# Editing a minibinder against SsrA-binding protein

The target is SsrA-binding protein from an Acidobacteriota bacterium, the partner of tmRNA in rescuing stalled ribosomes.

Target sequence: MAEATAERVIATNRKAFFNYHVLERAEAGVALLGSEVKSIREGGLNFRDSFVEFRGGELYLVGCRIGPYSHGNIQNHAEERDRKLLLHKREILKLGGRATEKGLTIVPLRAYFRNGRVKLEIGLARGKQAHDKREALRRKDIERETRQAVKDRRG

Starting binder, 67 residues: GEEEELENMSPEQFLEFIMQMYILSEEQVYRFMRKLGIKDIKELKRAFFGDEPWFEEAMEEFLKEQQ

Structure prediction before any mutation:
Amino acid sequence: MAEATAERVIATNRKAFFNYHVLERAEAGVALLGSEVKSIREGGLNFRDSFVEFRGGELYLVGCRIGPYSHGNIQNHAEERDRKLLLHKREILKLGGRATEKGLTIVPLRAYFRNGRVKLEIGLARGKQAHDKREALRRKDIERETRQAVKDRRG
Amino acid sequence: GEEEELENMSPEQFLEFIMQMYILSEEQVYRFMRKLGIKDIKELKRAFFGDEPWFEEAMEEFLKEQQ
């Protein structure tokens, strides 16, 4: 019976979907230490402000925290070490090339187990807040100027 | 905090957030809401941030139906 194990979600990076427009997505494996896999099974993964960096022809998950494993000799997995992502070379080059474009970055979107292995969905993304933030500030400035103009007419 | 900032999204911001997170059209989100008896986006947001397993289970089932 060779049925794929259902995905079991480990974590979703909600901030990514709040802060970015996701343009493209890809699934990657993650080069993990045994202690890190055990920690993840205990809920030790936290995306924090992590991102994916293209360097040396590879993609790396940077700034993601995996806490220590509570039941082992937890000596040497640095909690926020860079972790190499495992995906086809064609995908690495495509995403890495796109990440050099202005305003684009690669961010982790969610992590899950599939077939007993940790998988990471990553997304090529563009920041939302520059657009929405400028519009909101502009509207507030207009409202302030309007109030001031009325005050000046009375004065 | 960070979670409070996400919960303070306007209904419009939250709709786009959900559409992006689950890769759904606006129509599909409203269809999901009708299936669950959720009346408006504010209620959907409360359900989402309520951290209850039934929301994720319902969404997973709904997503299968969209294939």
């Amino acid at each position: 019976m060779a049925e794929a194990t259902a995905e079991r979600v480990i974590a979703t990076n909600r901030k990514a979907f709040f802060n970015y427009h996701v343009l493209e997505r890809a699934e990657a494996g993650v080069a993990l230490l045994g202690s890190e896999v055990k920690s993840i099974r205990e809920g030790g993964l936290n995306f924090r402000d992590s991102f994916v960096e293209f360097r040396g022809g590879e993609l790396y998950l940077v700034g993601c925290r995996i806490g220590p494993y509570s039941h082992g000799n937890i000596q040497n997995h640095a909690e926020e070490r860079d972790r190499k992502l495992l995906l086809h070379k064609r995908e690495i080059l495509k995403l890495g090339g796109r990440a050099t474009e202005k305003g684009l970055t690669i961010v982790p979107l969610r992590a899950y187990f599939r077939n007993g292995r940790v998988k990471l969905e990553i997304g090529l993304a563009r920041g939302k807040q520059a657009h929405d933030k400028r519009e909101a500030l502009r509207r507030k400035d207009i409202e302030r100027e309007t109030r001031q103009a009325v005050k000046d007419r009375r004065g | 905090g960070e979670e409070e900032e996400l919960e303070n999204m306007s209904p419009e911001q939250f709709l786009e957030f959900i559409m992006q997170m689950y890769i759904l059209s606006e129509e599909q989100v409203y269809r999901f809401m009708r299936k669950l008896g959720i009346k408006d986006i504010k209620e959907l947001k409360r359900a989402f941030f309520g951290d209850e397993p039934w929301f994720e289970e319902a969404m997973e089932e709904f997503l299968k139906e969209q294939q």

The site includes a helical stretch of the target bearing R14, K15, F17, F18 and N19, along with strand residues V9, T12 and R25 and a second helix carrying L137 and K140. Every structure and outcome here is predicted, and none is measured. Each step edits the template, the best design so far.

Step 1. The edits are L6->E, F17->Q and M21->Q. Between them, the old side chains cover target T12, R14, F17 and F18. The result is a large predicted loss, with no reliable placement of the binder. Making three nonpolar contacts polar probably removes too much hydrophobic packing.

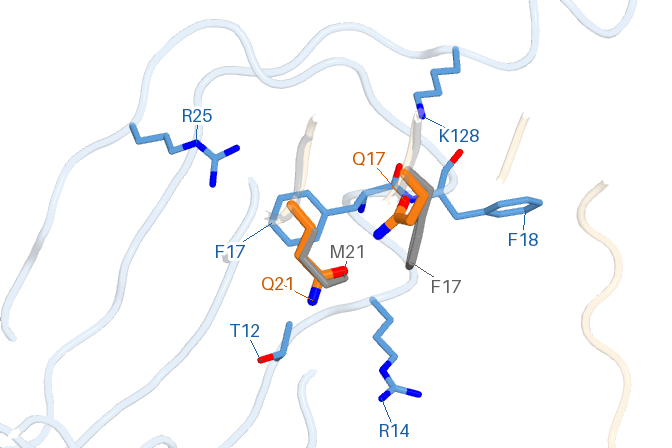
M21->Q and F17->Q overlaid on the earlier pose, with old side chains gray, new ones orange, and target T12, R14, F17 and F18 blue. Dashes in these pictures mark polar contacts in a single prediction; the discussion ignores those that don't recur across predictions.

Step 2. F17->Y alters a ring lying against target R14, F17 and F18, while L63->K alters a residue with no lasting contact. A predicted gain makes this the template. Binder Y17 keeps the aromatic packing and hydrogen-bonds to the target R14 backbone, a plausible source of the gain. In the shifted pose, binder E52 replaces D51 in pairing with that arginine.

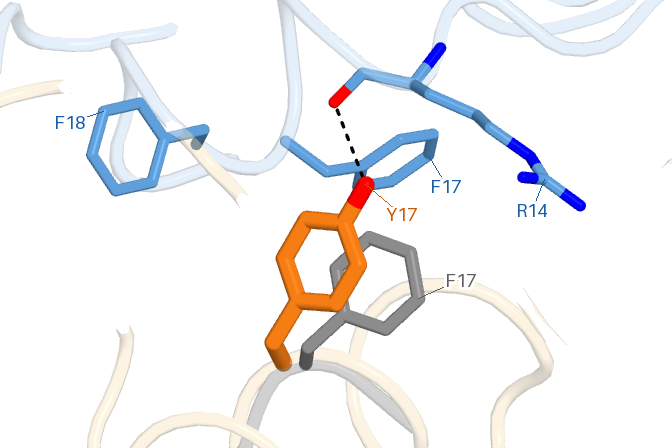
F17->Y beside target R14, F17 and F18.

Step 3. E3->D, F55->Y and E56->M come together. Binder E3 is off the interface, F55 grazes target R14, and E56 forms a salt bridge with it. The prediction is a loss. None of the new residues holds a contact, and the missing charge pair is the likeliest cause.

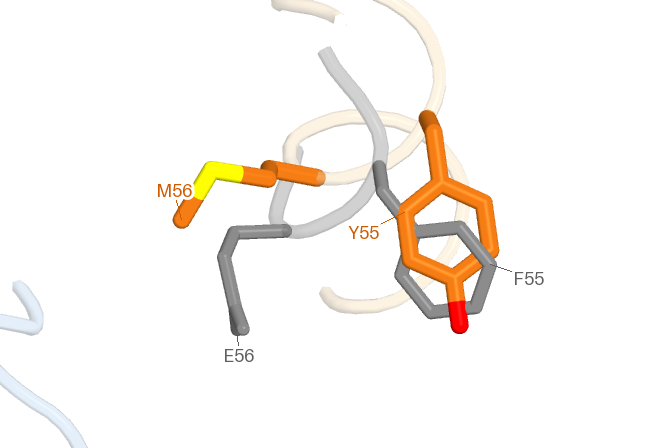
E56->M and F55->Y, with the old binder overlaid on the new pose and no target residue near enough to draw.

Step 4. The edits are N8->A, Q20->S and E56->D. Binder N8 has no steady partner, Q20 meets target F17 and R25, and E56 pairs with target R14. Predicted binding is level, so the template stays. Binder S20 retains the backbone hydrogen bond to target R25. New contacts, from D56 to target V9 and T12 and from E60 to target R110, may offset those lost.

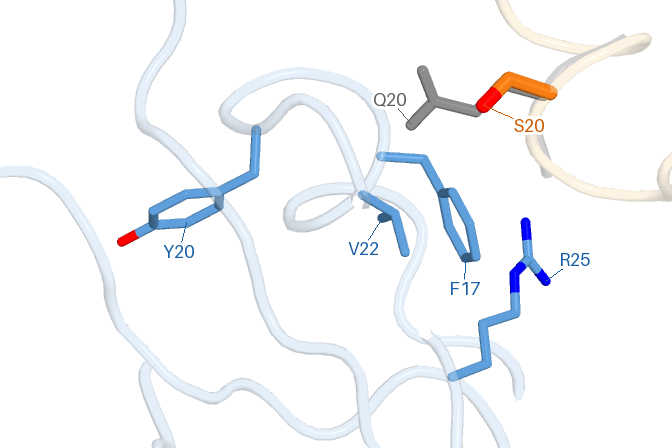
Q20->S near target F17, Y20, V22 and R25.

Step 5. L6->M, Q20->A and I23->E replace side chains resting on target F18, F17 and R25, respectively. The predicted gain is large, and all three enter the template. Binder M6 spans target R14, K15 and F18, while A20 keeps the backbone bond to target R25 and E23 adds a salt bridge to it. Wider packing and charge pairing probably outweigh E23's closeness to target E121, though no edit is isolated.

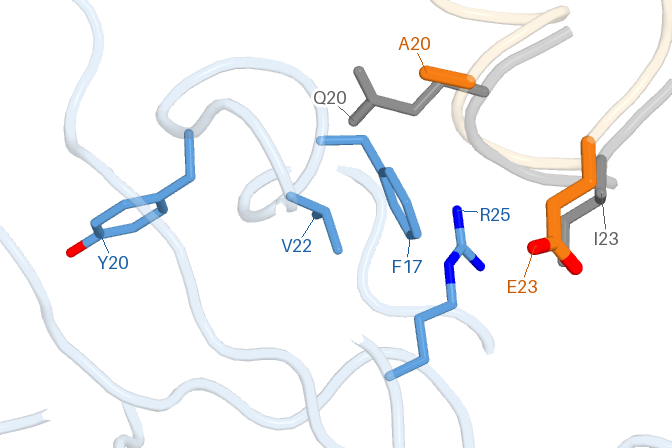
Q20->A and I23->E near target F17, Y20, V22 and R25.

Step 6. F49->A and E52->A shorten two residues at target R14, which F49 brushes and E52 holds in a salt bridge. A large predicted loss follows. Both alanines scarcely reach the arginine, and binder E2 and M6 lose contacts too. Removing the ring may disturb the binder's own packing, compounding the lost bridge.

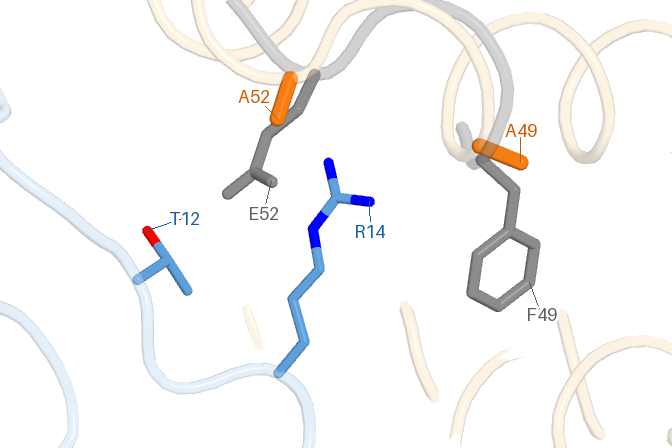
E52->A and F49->A beside target T12 and R14.

Step 7. The edits are E5->T and A20->I. Binder E5 lies against target F18 and L137, and the A20 backbone bonds to target R25. This brings a large predicted loss. The backbone bond survives, but T5 only skims target F18 and binder E2 loses its hold. Either beta-branched residue could fit its helix poorly and displace the binder.

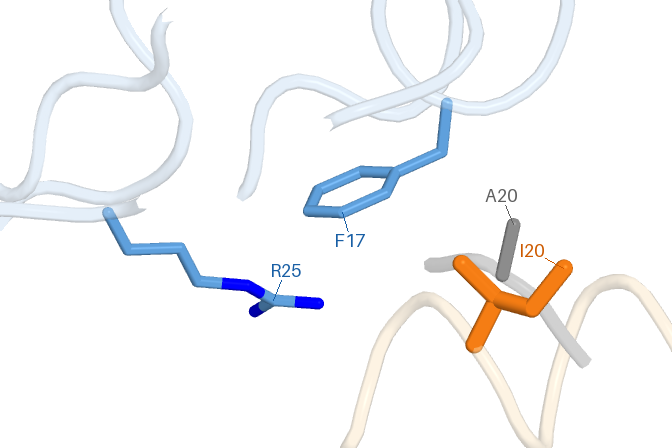
A20->I near target F17 and R25.

Step 8. Y17->V and E60->W replace residues that hydrogen-bond to the target backbone at R14 and V9, respectively. The pair gives a predicted loss. Binder V17 still meets target F17 and F18, and W60 bonds to the target E7 backbone, but three contacts from binder helix 1 disappear. Valine's shorter reach and lack of a hydroxyl may contribute.

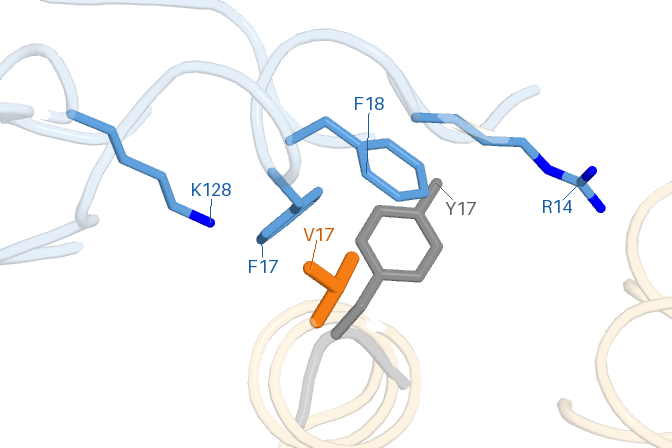
Y17->V beside target R14, F17 and F18.

Step 9. R31->K and M33->I, both off the interface, accompany E56->D, where glutamate engages target T12 and R14. A loss is predicted. Binder D56 has no steady contact, and E52 also lets go of target R14. Aspartate found partners in step 4, so its cost may depend on the pose, or the other edits may be responsible.

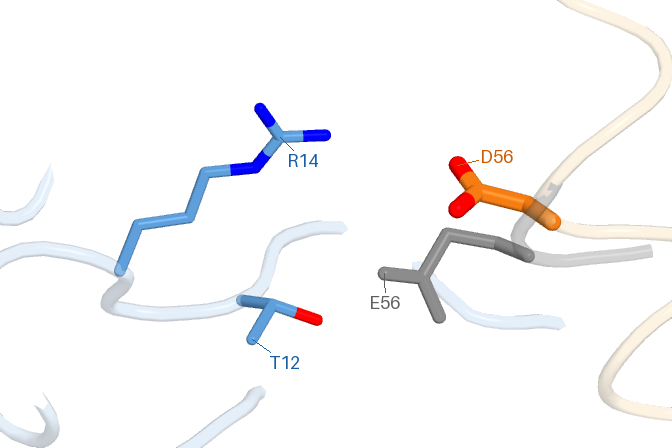
E56->D with target T12 and R14.

Step 10. The edits are E2->Y, M21->L and F48->Q. Binder E2 touches target K15, F18 and N19; M21 covers target T12, R14 and F17; and F48 holds target R14. Together they produce a large predicted loss. Y2 keeps those three neighbors, but L21 leaves target T12 and R14, and Q48 hardly reaches the arginine. Looser packing around it is a likely cause.

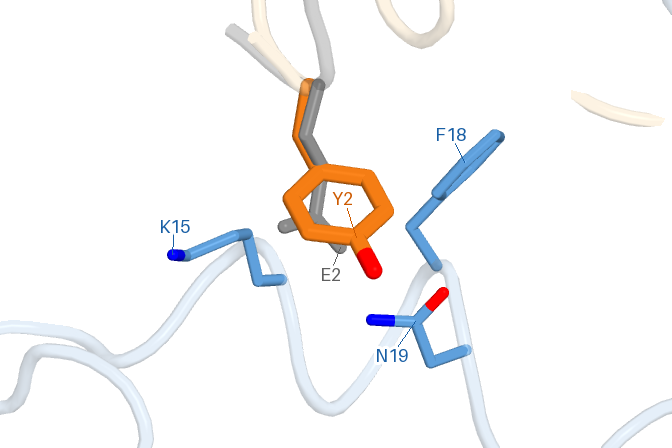
E2->Y beside target K15, F18 and N19.

Step 11. N8->L changes a residue grazing target K140, and M9->I a loop residue resting on target F18. The predicted loss is large, and no dependable pose emerges. The loop may need methionine's flexible reach, but there are no contacts to confirm this.

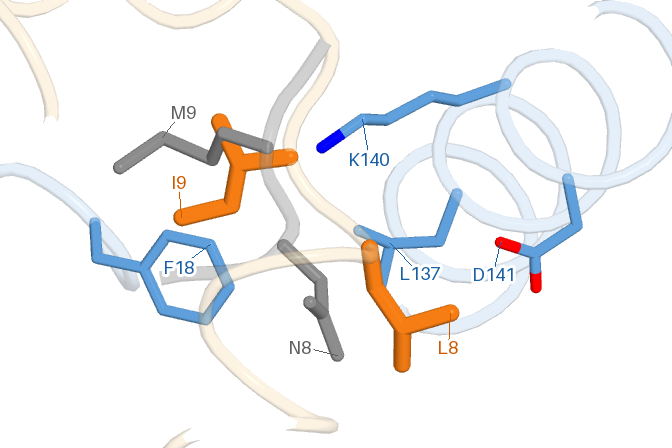
N8->L and M9->I overlaid on the earlier pose, near target F18, L137 and K140.

Step 12. E5->D shortens a side chain touching target F18 and L137, while K45->Q lies outside the interface. The prediction is essentially unchanged, and the template stays. Binder D5 keeps only target F18, suggesting that the other contact is dispensable.

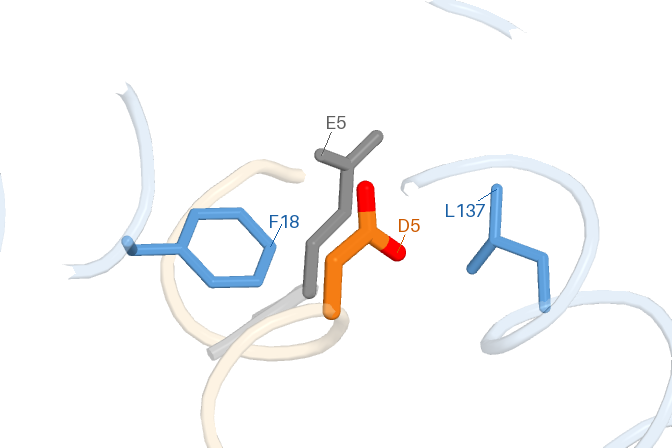
E5->D with target F18 and L137.

Step 13. F48->N and E52->R replace two partners of target R14, one offering packing and a backbone bond, the other packing and a salt bridge. The outcome is a predicted loss. N48 makes only glancing contact, R52 brings like charges together, and binder Y17 and E60 lose their hydrogen bonds. Either edit could drive the shift.

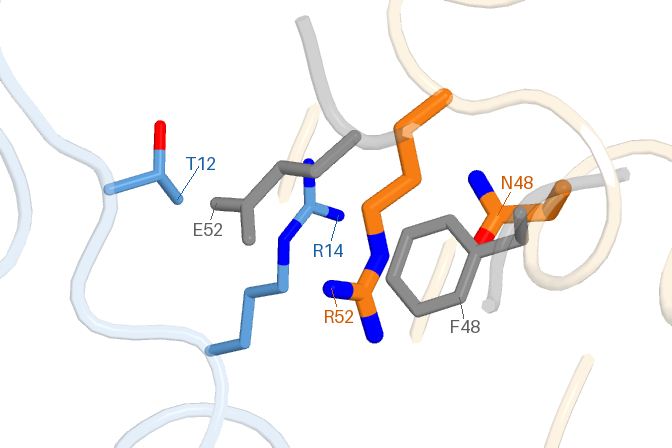
E52->R and F48->N beside target T12 and R14.

Step 14. The edits are Y17->F and M21->N, at residues that jointly cover target T12, R14, F17 and F18. A large predicted loss results, leaving no trustworthy pose. Since the starting binder docks with phenylalanine at position 17, suspicion falls mainly on the short, polar asparagine.

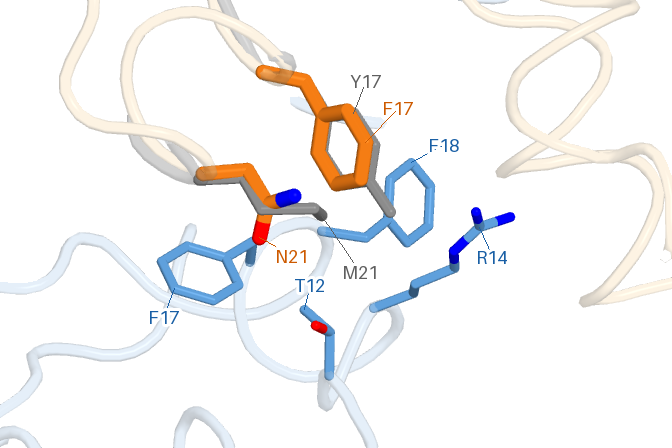
M21->N and Y17->F overlaid on the earlier pose, near target T12, R14, F17 and F18.

Step 15. E7->R and E52->K reverse two charges, the first without a target partner, the second paired with target R14. Neither gain nor loss is predicted, and the template is kept. Binder K52 still lies against the arginine despite their like charges. That salt bridge thus looks optional, pointing toward binder F49 and F48 to explain steps 6 and 13.

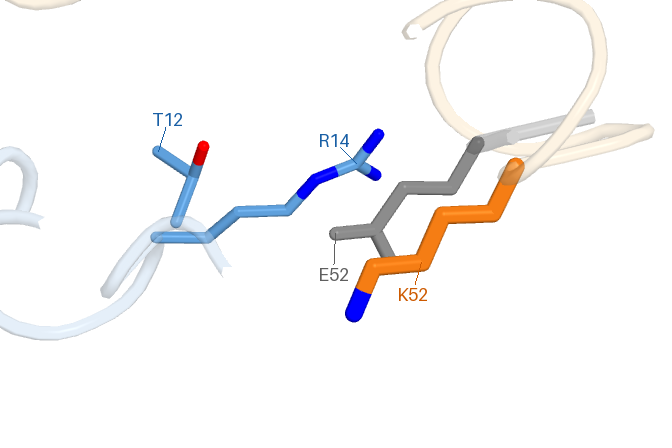
E52->K beside target T12 and R14.

Step 16. S10->D, Y17->M and E52->D are combined. Binder S10 brushes target K140, Y17 engages target R14, F17 and F18, and E52 pairs with target R14. The design suffers a large predicted loss. D10 and D52 hold no contact, while M17 keeps both phenylalanines but lacks the hydrogen bond. Losing the tyrosine plausibly matters, though D10 may contribute.

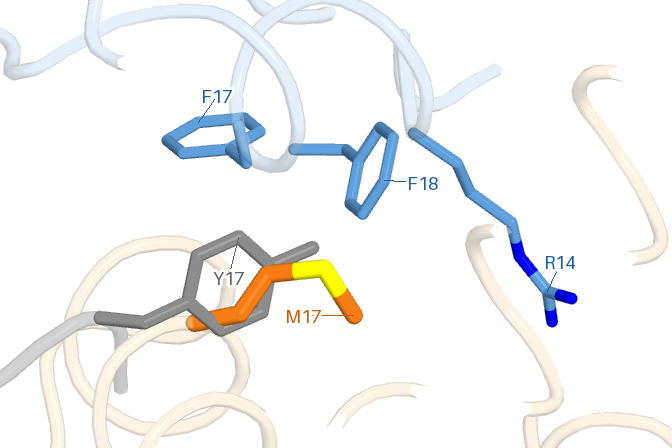
Y17->M beside target R14, F17 and F18.

Step 17. E2->V and M21->A replace side chains touching target K15, F18 and N19, and target T12, R14 and F17, respectively. A large loss is predicted. Binder V2 gives up the hydrogen bond to target N19, and A21 leaves target T12 and R14 while gaining a backbone bond to target R25. Alanine is probably too small to fill methionine's space.

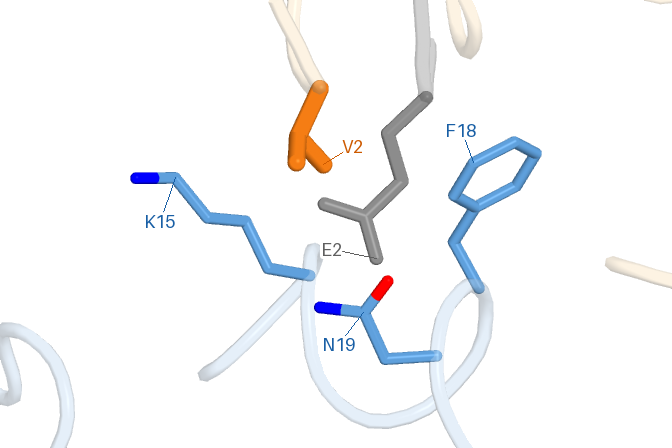
E2->V beside target K15, F18 and N19.

The best design is the template from step 5, a large predicted gain over the start with a confidently modelled interface. It carries L6->M, F17->Y, Q20->A, I23->E and L63->K.

Final sequence: GEEEEMENMSPEQFLEYIMAMYELSEEQVYRFMRKLGIKDIKELKRAFFGDEPWFEEAMEEFKKEQQ

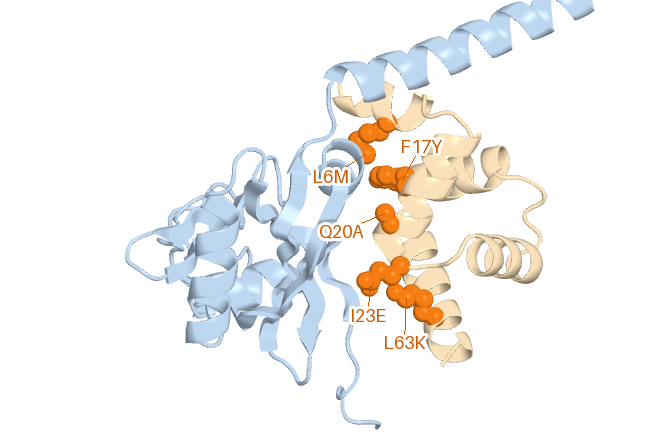
The final complex, with the target pale blue, the binder pale orange and side chains that differ from the start as orange spheres.

The predictions favor a binder that covers target F17 and F18 and surrounds target R14. On the binder, this means flexible nonpolar methionines at 6, 9 and 21, a tyrosine at 17 that both packs and hydrogen-bonds, and phenylalanines at 48 and 49. They also favor glutamates at binder positions 2, 23 and 56, facing target N19, R25 and R14, respectively. Binder position 20 bonds through its backbone and can be small, while 5 tolerates aspartate and 52 tolerates lysine.

The predictions disfavor shrinking binder position 21 or making it polar, removing the rings at 17, 48 or 49, and placing beta-branched residues at 5, 9 or 20. Because every step combines edits, these single-position preferences remain inferences.